# An antibody Fv against a Nocardiopsaceae regulatory protein

The binder covers a largely hydrophobic patch of strands and loops on a regulatory protein from Nocardiopsaceae, along with an acidic loop and a helix near the C-terminus.

Target sequence: MRSIPVDTSQMVFIAAGSPRPKVKDRQTGEIKYNADGSPMWQLKVLAQVEDNDAETLLVSFPATNAITARLGTPLTVQGLTAIPWETNGRHGVAFSASSIAPLDLRRAAE

Starting Fv: VH: QVQLVQSGAEVKKPGASVKVSCKGSGYTFTDAYIHWVRQAPGQRLEWIGEIRPKNGKTKYNQKFKGRVTLTVDISASTAYMELSSLRSEDTAVYYCARNARNIPPGWFDIWGQGTLVTVSS VL: DVVMTQSPLSLPVTPGEPASISCRSSQSFDELLAFWGLNWYLQKPGQSPQLLIYGVYLLFSGVPDRFSGSGSGTDFTLKISRVEAEDVGVYYCMQALQIPYTFGQGTKVEIK

The predicted pose of the binder on its target:
């Protein structure tokens, strides 16, 4: 499987939905787990690279607990990778990150 | 304390140029973008442009096409706005404002105090 | 350019009463895109503008919860549930979805 690191230094992310557990098998409801034992989650984000139009991405990431992010909350996304896939003549790109957290908008130097 | 401190008021004649400075302190200067916004007396706020200190990349309001230049001096943690071919309708308070990197544009959490530029014949 | 139109332009209020400010854009925004850059600013007398609400309804740090924002499409609203004397100033809606970024005309809130 090819995974392509994404440079996020010029990217902006906001929450475009609520995090949902990623299931391994839809029929059984079994949760997918990361190699470190953390549950996997999916979060819809609105993402922009520099001057491009913002796009919706569905990003998978591990977290011990559900992150708390309201719709529109800015996010820090670390270790973002794009995973191209092809199955039976269909193709697309899946996205995963090593972490997603709310970005705290506060004044420095308290 | 996070601050943007601008240069002082200027009085200019039509056709001249003005260069306003905006010094950032209390944060890593390259971690945020600098926007410029002006407000003529009794008028709405008007966005002029954006500069990204890390790479010098700029975006401009087309209204100011060819008359405005945004620059930075990273070592001085200072952004500059130069407006040329001044006209009386350029009389305004000019603000710099900070937009942290990696958040949506238009979320200006810190503003400079403003610089009055008066253009009179 | 996207034109932002505010109503009313002048809003005299009695302290303790609610206030409502309307902002209409000349271009409809997708529901998610509004959370990108539909913001409200307050400019108190003699001061620089300050961020009040971002992403339609999210309160900036330190903003009291008597302020709220709502809306979608072309119609957006800022409400103050109970106006206080410190709330006087000019309120601006602002879009940062398309260059040039644009502000509304402003709504001057003052105590009557």

All structures and outcomes here are computed predictions, and none has been checked by measurement. Numbering is sequential along each chain. Each variant is made from, and compared with, the working design, meaning the best design up to that point.

## Light-chain CDR-L2 and the target's R70 loop

The short version for light-chain L58Y: likely worse binding. L58 lies against target R70 and G72. The tyrosine variant cannot be placed reliably on the target, so its contacts are unknown, but the larger ring may fit poorly so close to the loop. Leucine stays.

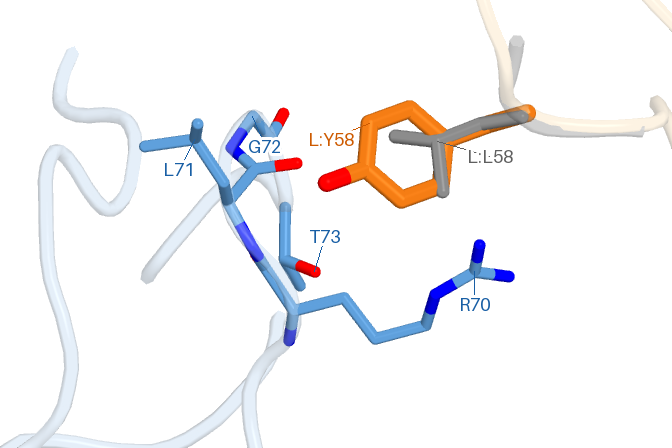
Light-chain L58Y is laid onto the earlier design's pose beside target R70, L71, G72 and T73, with the old side chain gray, the new one orange and target residues blue. In every panel, a dashed line is a polar contact in that particular model; the text follows the consensus of the predictions, so the two can differ.

With light-chain Y57D, the binder is expected to bind less tightly. Y57 rests against target R70 and hydrogen-bonds to the backbone of target L71. Aspartate could in principle pair with the arginine, but no dependable pose emerges. It is probably too short to replace the ring and its hydrogen bond, and tyrosine is kept.

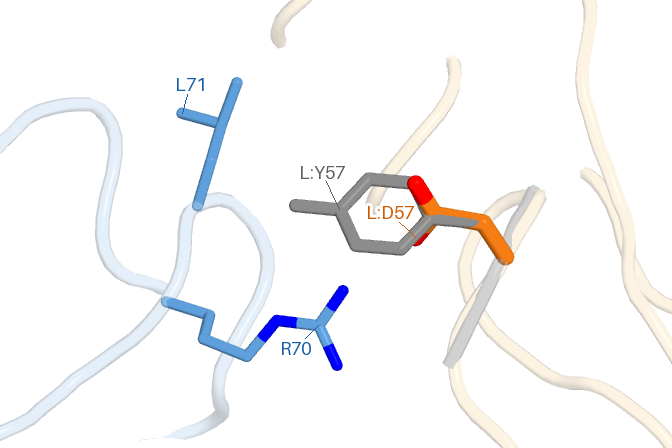
Light-chain Y57D is superimposed on the earlier design's pose near target R70 and L71.

## CDR-H2 and the light-chain loops

The predicted binding outcome for heavy-chain K54Y with light-chain F35L, relative to the working design, is a gain. Heavy-chain K54 has no steady partner, whereas the tyrosine meets target Q10. Light-chain L35 keeps the phenylalanine's contacts with target L71 and G72. Elsewhere, heavy-chain R101 gains a hydrogen bond to the backbone of target S9, and heavy-chain K59 stops packing against target D51. Either mutation could be responsible, and both enter the working design.

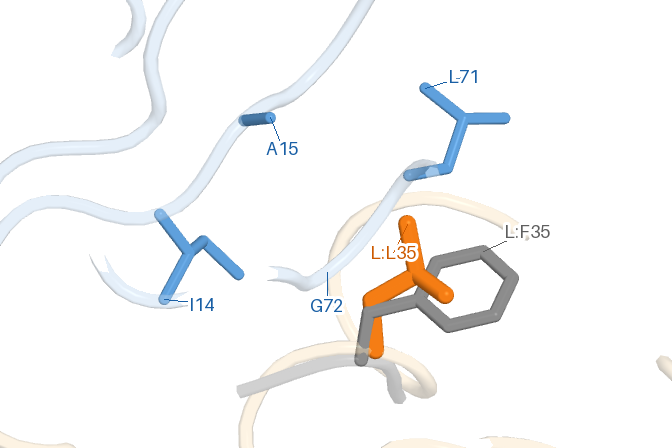
Light-chain F35L is shown with target I14, A15, L71 and G72.

If light-chain L35Q/S61E is made, the binder is predicted to bind the target worse. Q35 only grazes target L71, giving up the leucine's packing. E61 adds a salt bridge to the serine's contact with target R106, but also sits near the like charge of target D104. Light-chain L32 picks up target L46 and L71, while light-chain L58 loses target R70. Lost hydrophobic contact, repulsion or both may outweigh the additions, and neither mutation is kept.

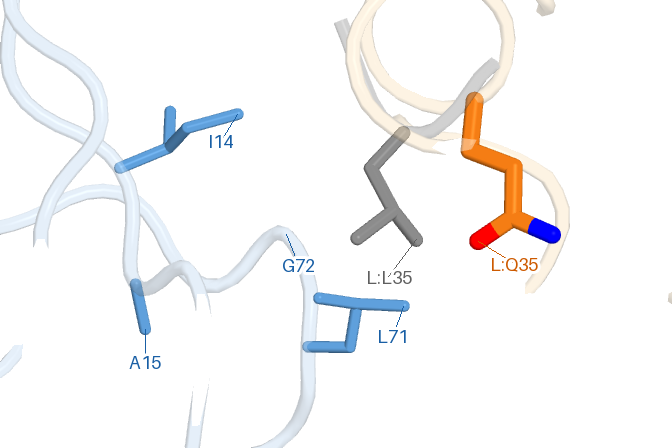
Light-chain L35Q appears beside target I14, A15, L71 and G72.

Introduced into the updated working design, light-chain Y57D is a large setback for predicted binding. The tyrosine that engages target R70 and the L71 backbone is again removed, and again the pose is uncertain. Losses in both backgrounds suggest that a complementary charge cannot stand in for these contacts. Y57 stays.

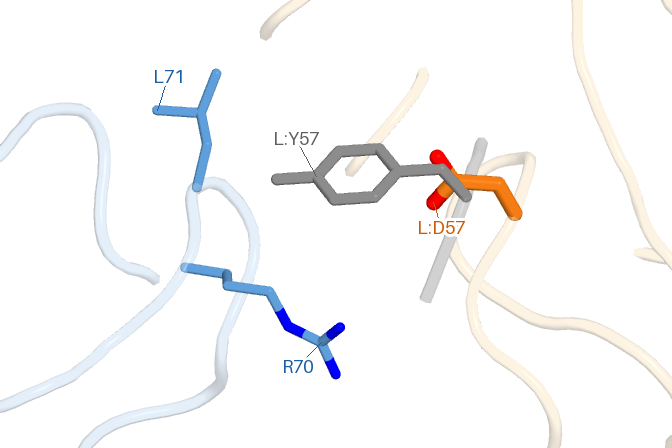
Light-chain Y57D is drawn with target R70 and L71.

## CDR-L1, CDR-H3 and the hydrophobic face

The binder bearing light-chain W36M/L58N is modelled to engage the target about as tightly as the working design does. W36 covers target V12, I14, L46 and Q48 on the strands, and methionine retains all but V12. N58 only brushes the target loop from R70 to G72, where leucine packs. The mutations may each be neutral or may offset one another, and the pair is set aside.

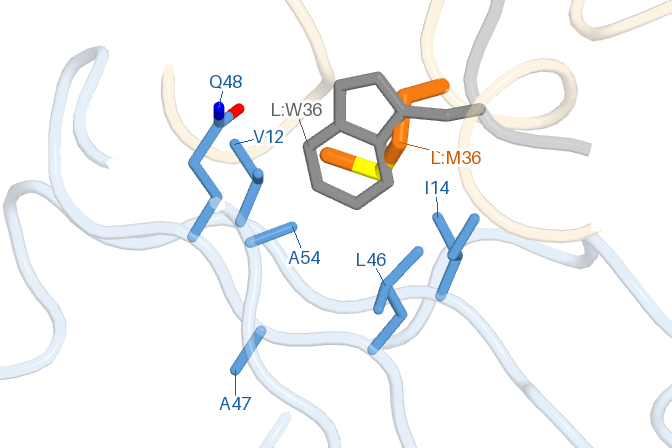
Light-chain W36M is shown among target V12, I14, L46, A47, Q48 and A54.

The short version for heavy-chain N102F/I103L: likely no change. N102 hydrogen-bonds to the backbone of target S9 and M11, and phenylalanine replaces those bonds with packing against S9. At heavy-chain position 103, leucine keeps the contact with the target's own L103 and trades target L105 for P74. Heavy-chain R98 also engages target A109, while light-chain S61 loses target R106. These exchanges appear to balance, and the working design is unchanged.

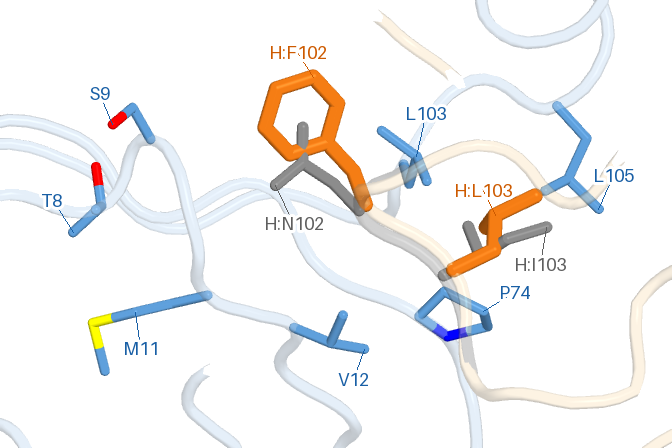
Heavy-chain N102F/I103L is shown with target T8, S9, M11, V12, P74, L103 and L105.

With heavy-chain R52N/I103L, the binder is expected to bind more tightly. R52 gives up its salt bridge to target D51, and the asparagine has no steady partner in this model. The new leucine again touches target P74 and L103. Contacts also lapse between heavy-chain Y54 and target Q10, light-chain Y54 and target L105, and light-chain S61 and target R106. These changes, mostly losses, do not explain the gain, and neither mutation is tested alone. Both are carried forward.

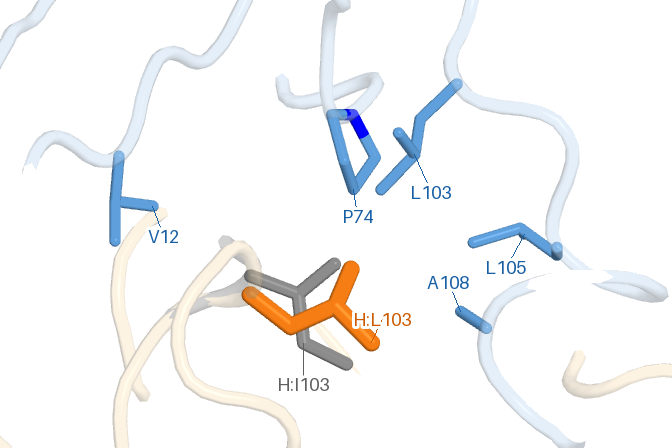
Heavy-chain I103L appears with target V12, P74, L103, L105 and A108.

Against this working design, the computed binding outcome for light-chain L32K/L58S is a large loss. L32 sits against target A16, and L58 against target R70 and G72. The variant has no trustworthy pose. A charge at one nonpolar contact and a small polar group at the other could each be costly, and both leucines stay.

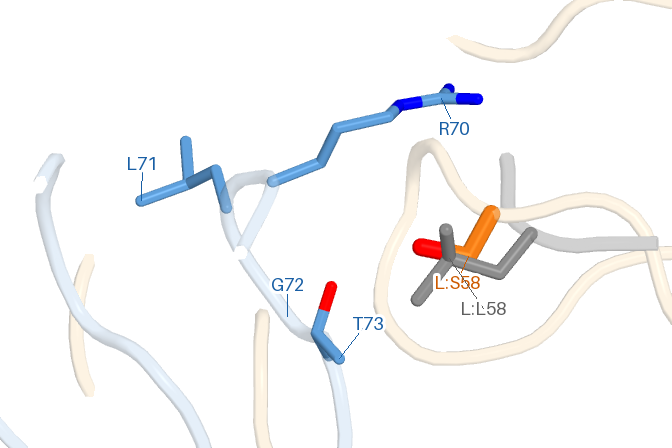
Light-chain L58S is drawn beside target R70, L71, G72 and T73.

If heavy-chain L103W is made, the binder is predicted to bind far worse. Tryptophan keeps target L103 but exchanges target P74 for L105. Around it, heavy-chain W107 reaches target P74, and light-chain Y54 and F60 reach target L105. The added contacts do not account for the loss, though the bulky indole may force a less favorable arrangement on its neighbors. Leucine is retained.

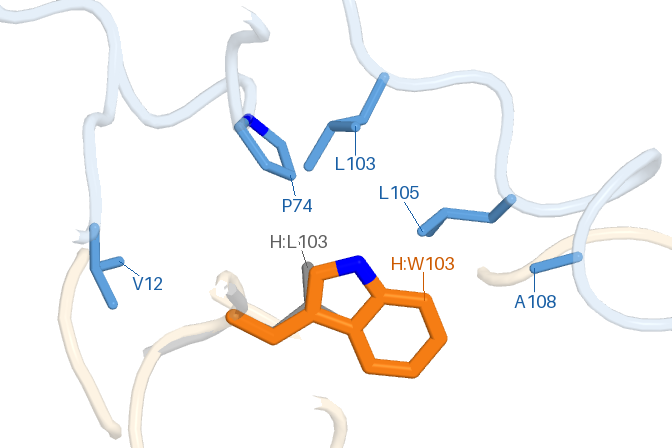
Heavy-chain L103W is shown with target V12, P74, L103, L105 and A108.

Introduced into this binder, heavy-chain N102G is an expected setback for binding. In the working design N102 leans on target L103, whereas glycine only skims target M11, V12 and L103. Removing the side chain probably costs packing and may make CDR-H3 more flexible, so asparagine stays.

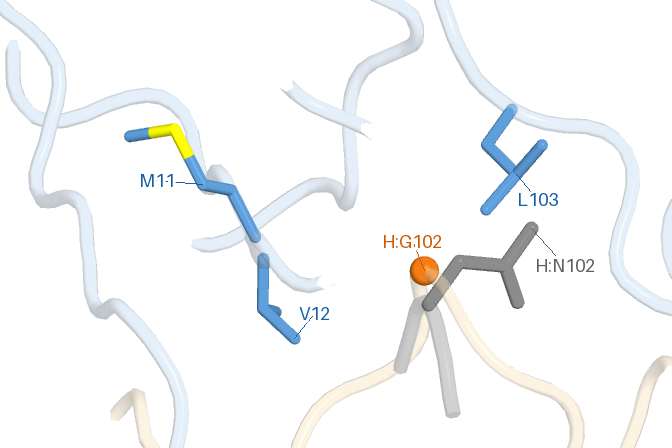
Heavy-chain N102G appears near target M11, V12 and L103.

The binder bearing heavy-chain R98Y and light-chain W36V is predicted to engage the target less tightly than the working design does. R98 has only a glancing contact with target A109, and tyrosine finds no steady partner. Valine scarcely reaches target I14, L46 and Q48, which tryptophan covers along with V12. Heavy-chain Y54 regains target Q10. Valine's short reach is a plausible cause, but the pairing leaves that open. Neither mutation is kept.

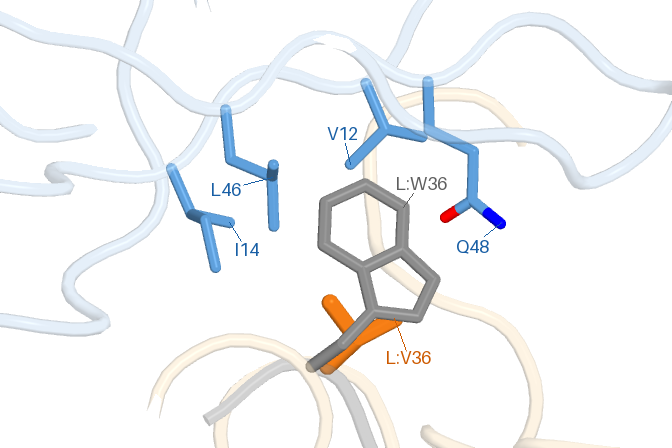
Light-chain W36V is drawn with target V12, I14, L46 and Q48.

The short version for heavy-chain R101L: likely no change in binding. Arginine lightly touches target S9 through V12, and leucine does much the same from Q10 through V12. Light-chain W36 gains a hydrogen bond to target Q48. Such loose contact at position 101 may be why charged and nonpolar side chains fare alike. R101 remains.

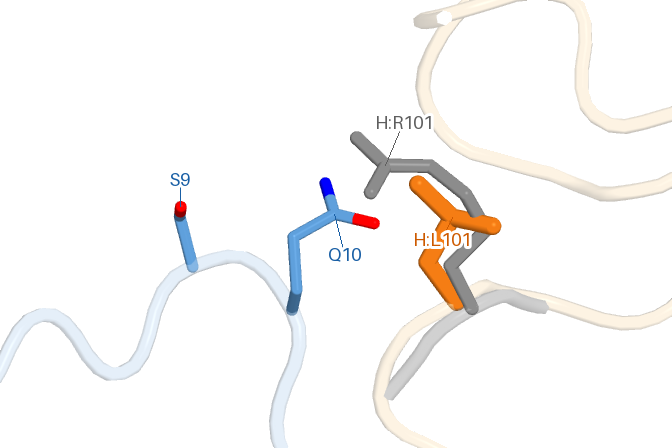
Heavy-chain R101L is shown beside target S9 and Q10.

With light-chain W36M alone, the binder is expected to bind more tightly. Methionine keeps target I14 and L46 while releasing V12 and Q48, and heavy-chain P104 gains target P74. A flexible, unbranched side chain may fit these strands better than a rigid indole while reaching farther than valine. The neutral result for light-chain W36M/L58N could therefore reflect a cost of L58N, although the backgrounds differ. W36M joins the working design.

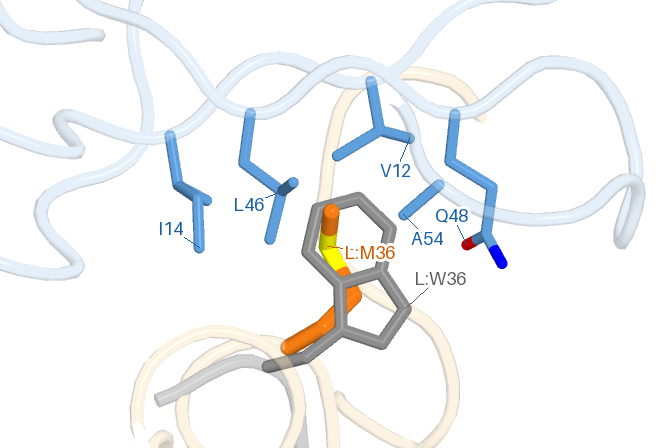
Light-chain W36M appears among target V12, I14, L46, Q48 and A54.

## The polar loops and the C-terminal helix

The modelled binding outcome for heavy-chain K57M/R98G, compared with the working design, is a loss. K57 forms a salt bridge with target E50, and R98 now lies against target A109 and hydrogen-bonds to its backbone. Neither replacement holds a steady contact, although heavy-chain V2 gains target A108. Losing either polar interaction could explain the result, and both basic residues stay.

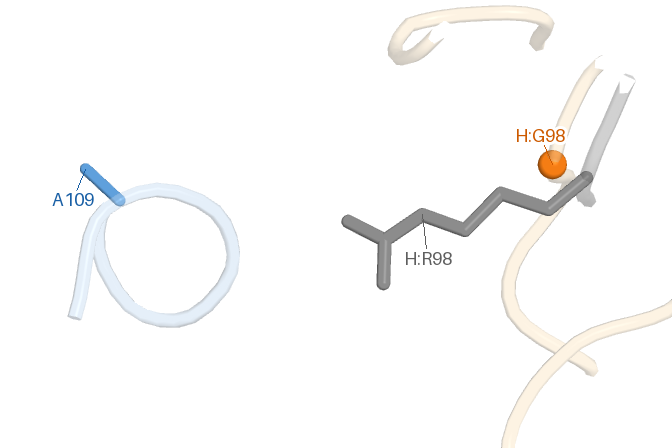
Heavy-chain R98G is drawn with target A109.

If heavy-chain W107A and light-chain L32V are made together, the binder is expected to bind far worse. W107 rests on target L105 in the helix, and L32 spans target A16 and L71. The variant cannot be positioned with confidence. Shrinking both side chains probably removes hydrophobic support, in shares that cannot be separated, and neither change is adopted.

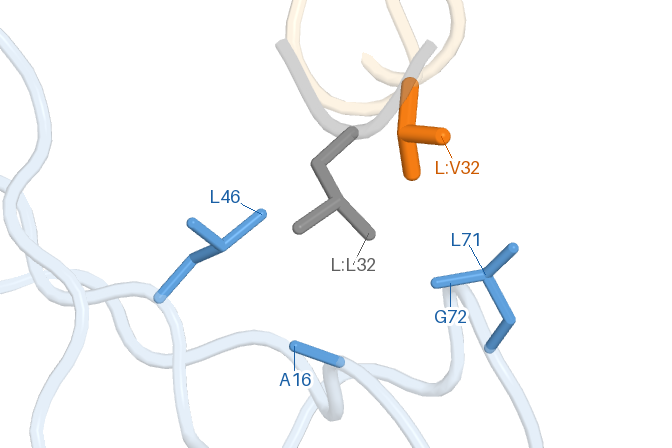
Light-chain L32V is shown with target A16, L46, L71 and G72.

Introduced into this binder, heavy-chain N52I is a predicted setback for binding. N52 hydrogen-bonds to target Q10 in the current working design. The isoleucine side chain cannot make that bond and finds no steady contact. Light-chain M36 gains target V12, while heavy-chain N102 loses target L103. A small polar residue seems to suit this site, and asparagine is kept.

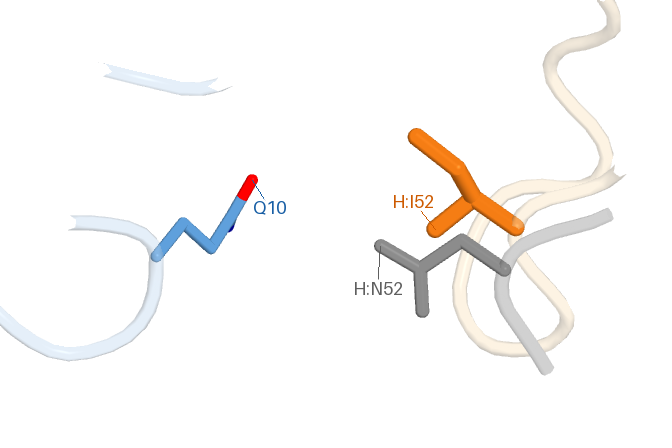
Heavy-chain N52I appears beside target Q10.

## The whole interface

The best design overall carries heavy-chain R52N/K54Y/I103L and light-chain F35L/W36M. It is predicted to bind far better than the starting Fv, and its interface is modelled with confidence.

Final Fv: VH: QVQLVQSGAEVKKPGASVKVSCKGSGYTFTDAYIHWVRQAPGQRLEWIGEINPYNGKTKYNQKFKGRVTLTVDISASTAYMELSSLRSEDTAVYYCARNARNLPPGWFDIWGQGTLVTVSS VL: DVVMTQSPLSLPVTPGEPASISCRSSQSFDELLALMGLNWYLQKPGQSPQLLIYGVYLLFSGVPDRFSGSGSGTDFTLKISRVEAEDVGVYYCMQALQIPYTFGQGTKVEIK

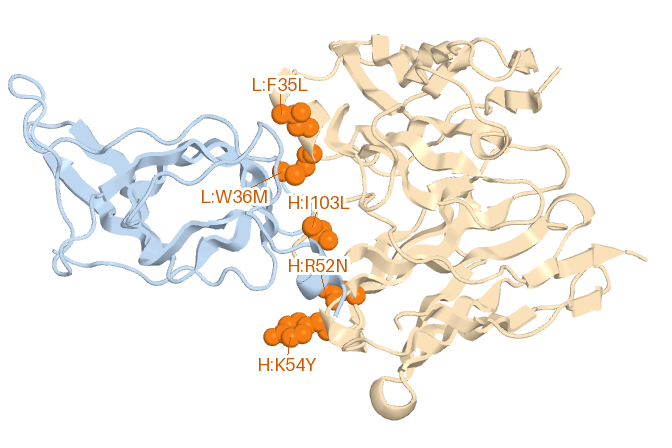
The whole final complex is shown with the target pale blue, the binder pale orange and the side chains that differ from the start as orange spheres.

On the hydrophobic face, the predictions favor medium-sized nonpolar side chains: light-chain M36 on target I14 and L46, light-chain L32 on target A16 and L71, light-chain L35 on target L71 and G72, and heavy-chain L103 on target P74 and L103. The target's R70 loop is best served by light-chain Y57, with its ring and backbone hydrogen bond, beside light-chain L58. Heavy-chain W107 covers target L105. The evidence for light-chain positions 32 and 35 and heavy-chain position 107 comes only from paired mutations.

Around that face, the predictions favor polar residues on the heavy chain: N52 for target Q10, K57 for target E50 and R98 for the backbone of target A109, the last two also tested only in pairs. Heavy-chain position 102 seems to need a side chain, while position 101 accepts arginine or leucine.

The changes to avoid are added bulk at heavy-chain 103 or light-chain 58, aspartate at light-chain 57, glycine at heavy-chain 102 and isoleucine at heavy-chain 52. Variants that cut the hydrophobic contact residues down to very short side chains, or make them polar, also tend to lose predicted binding.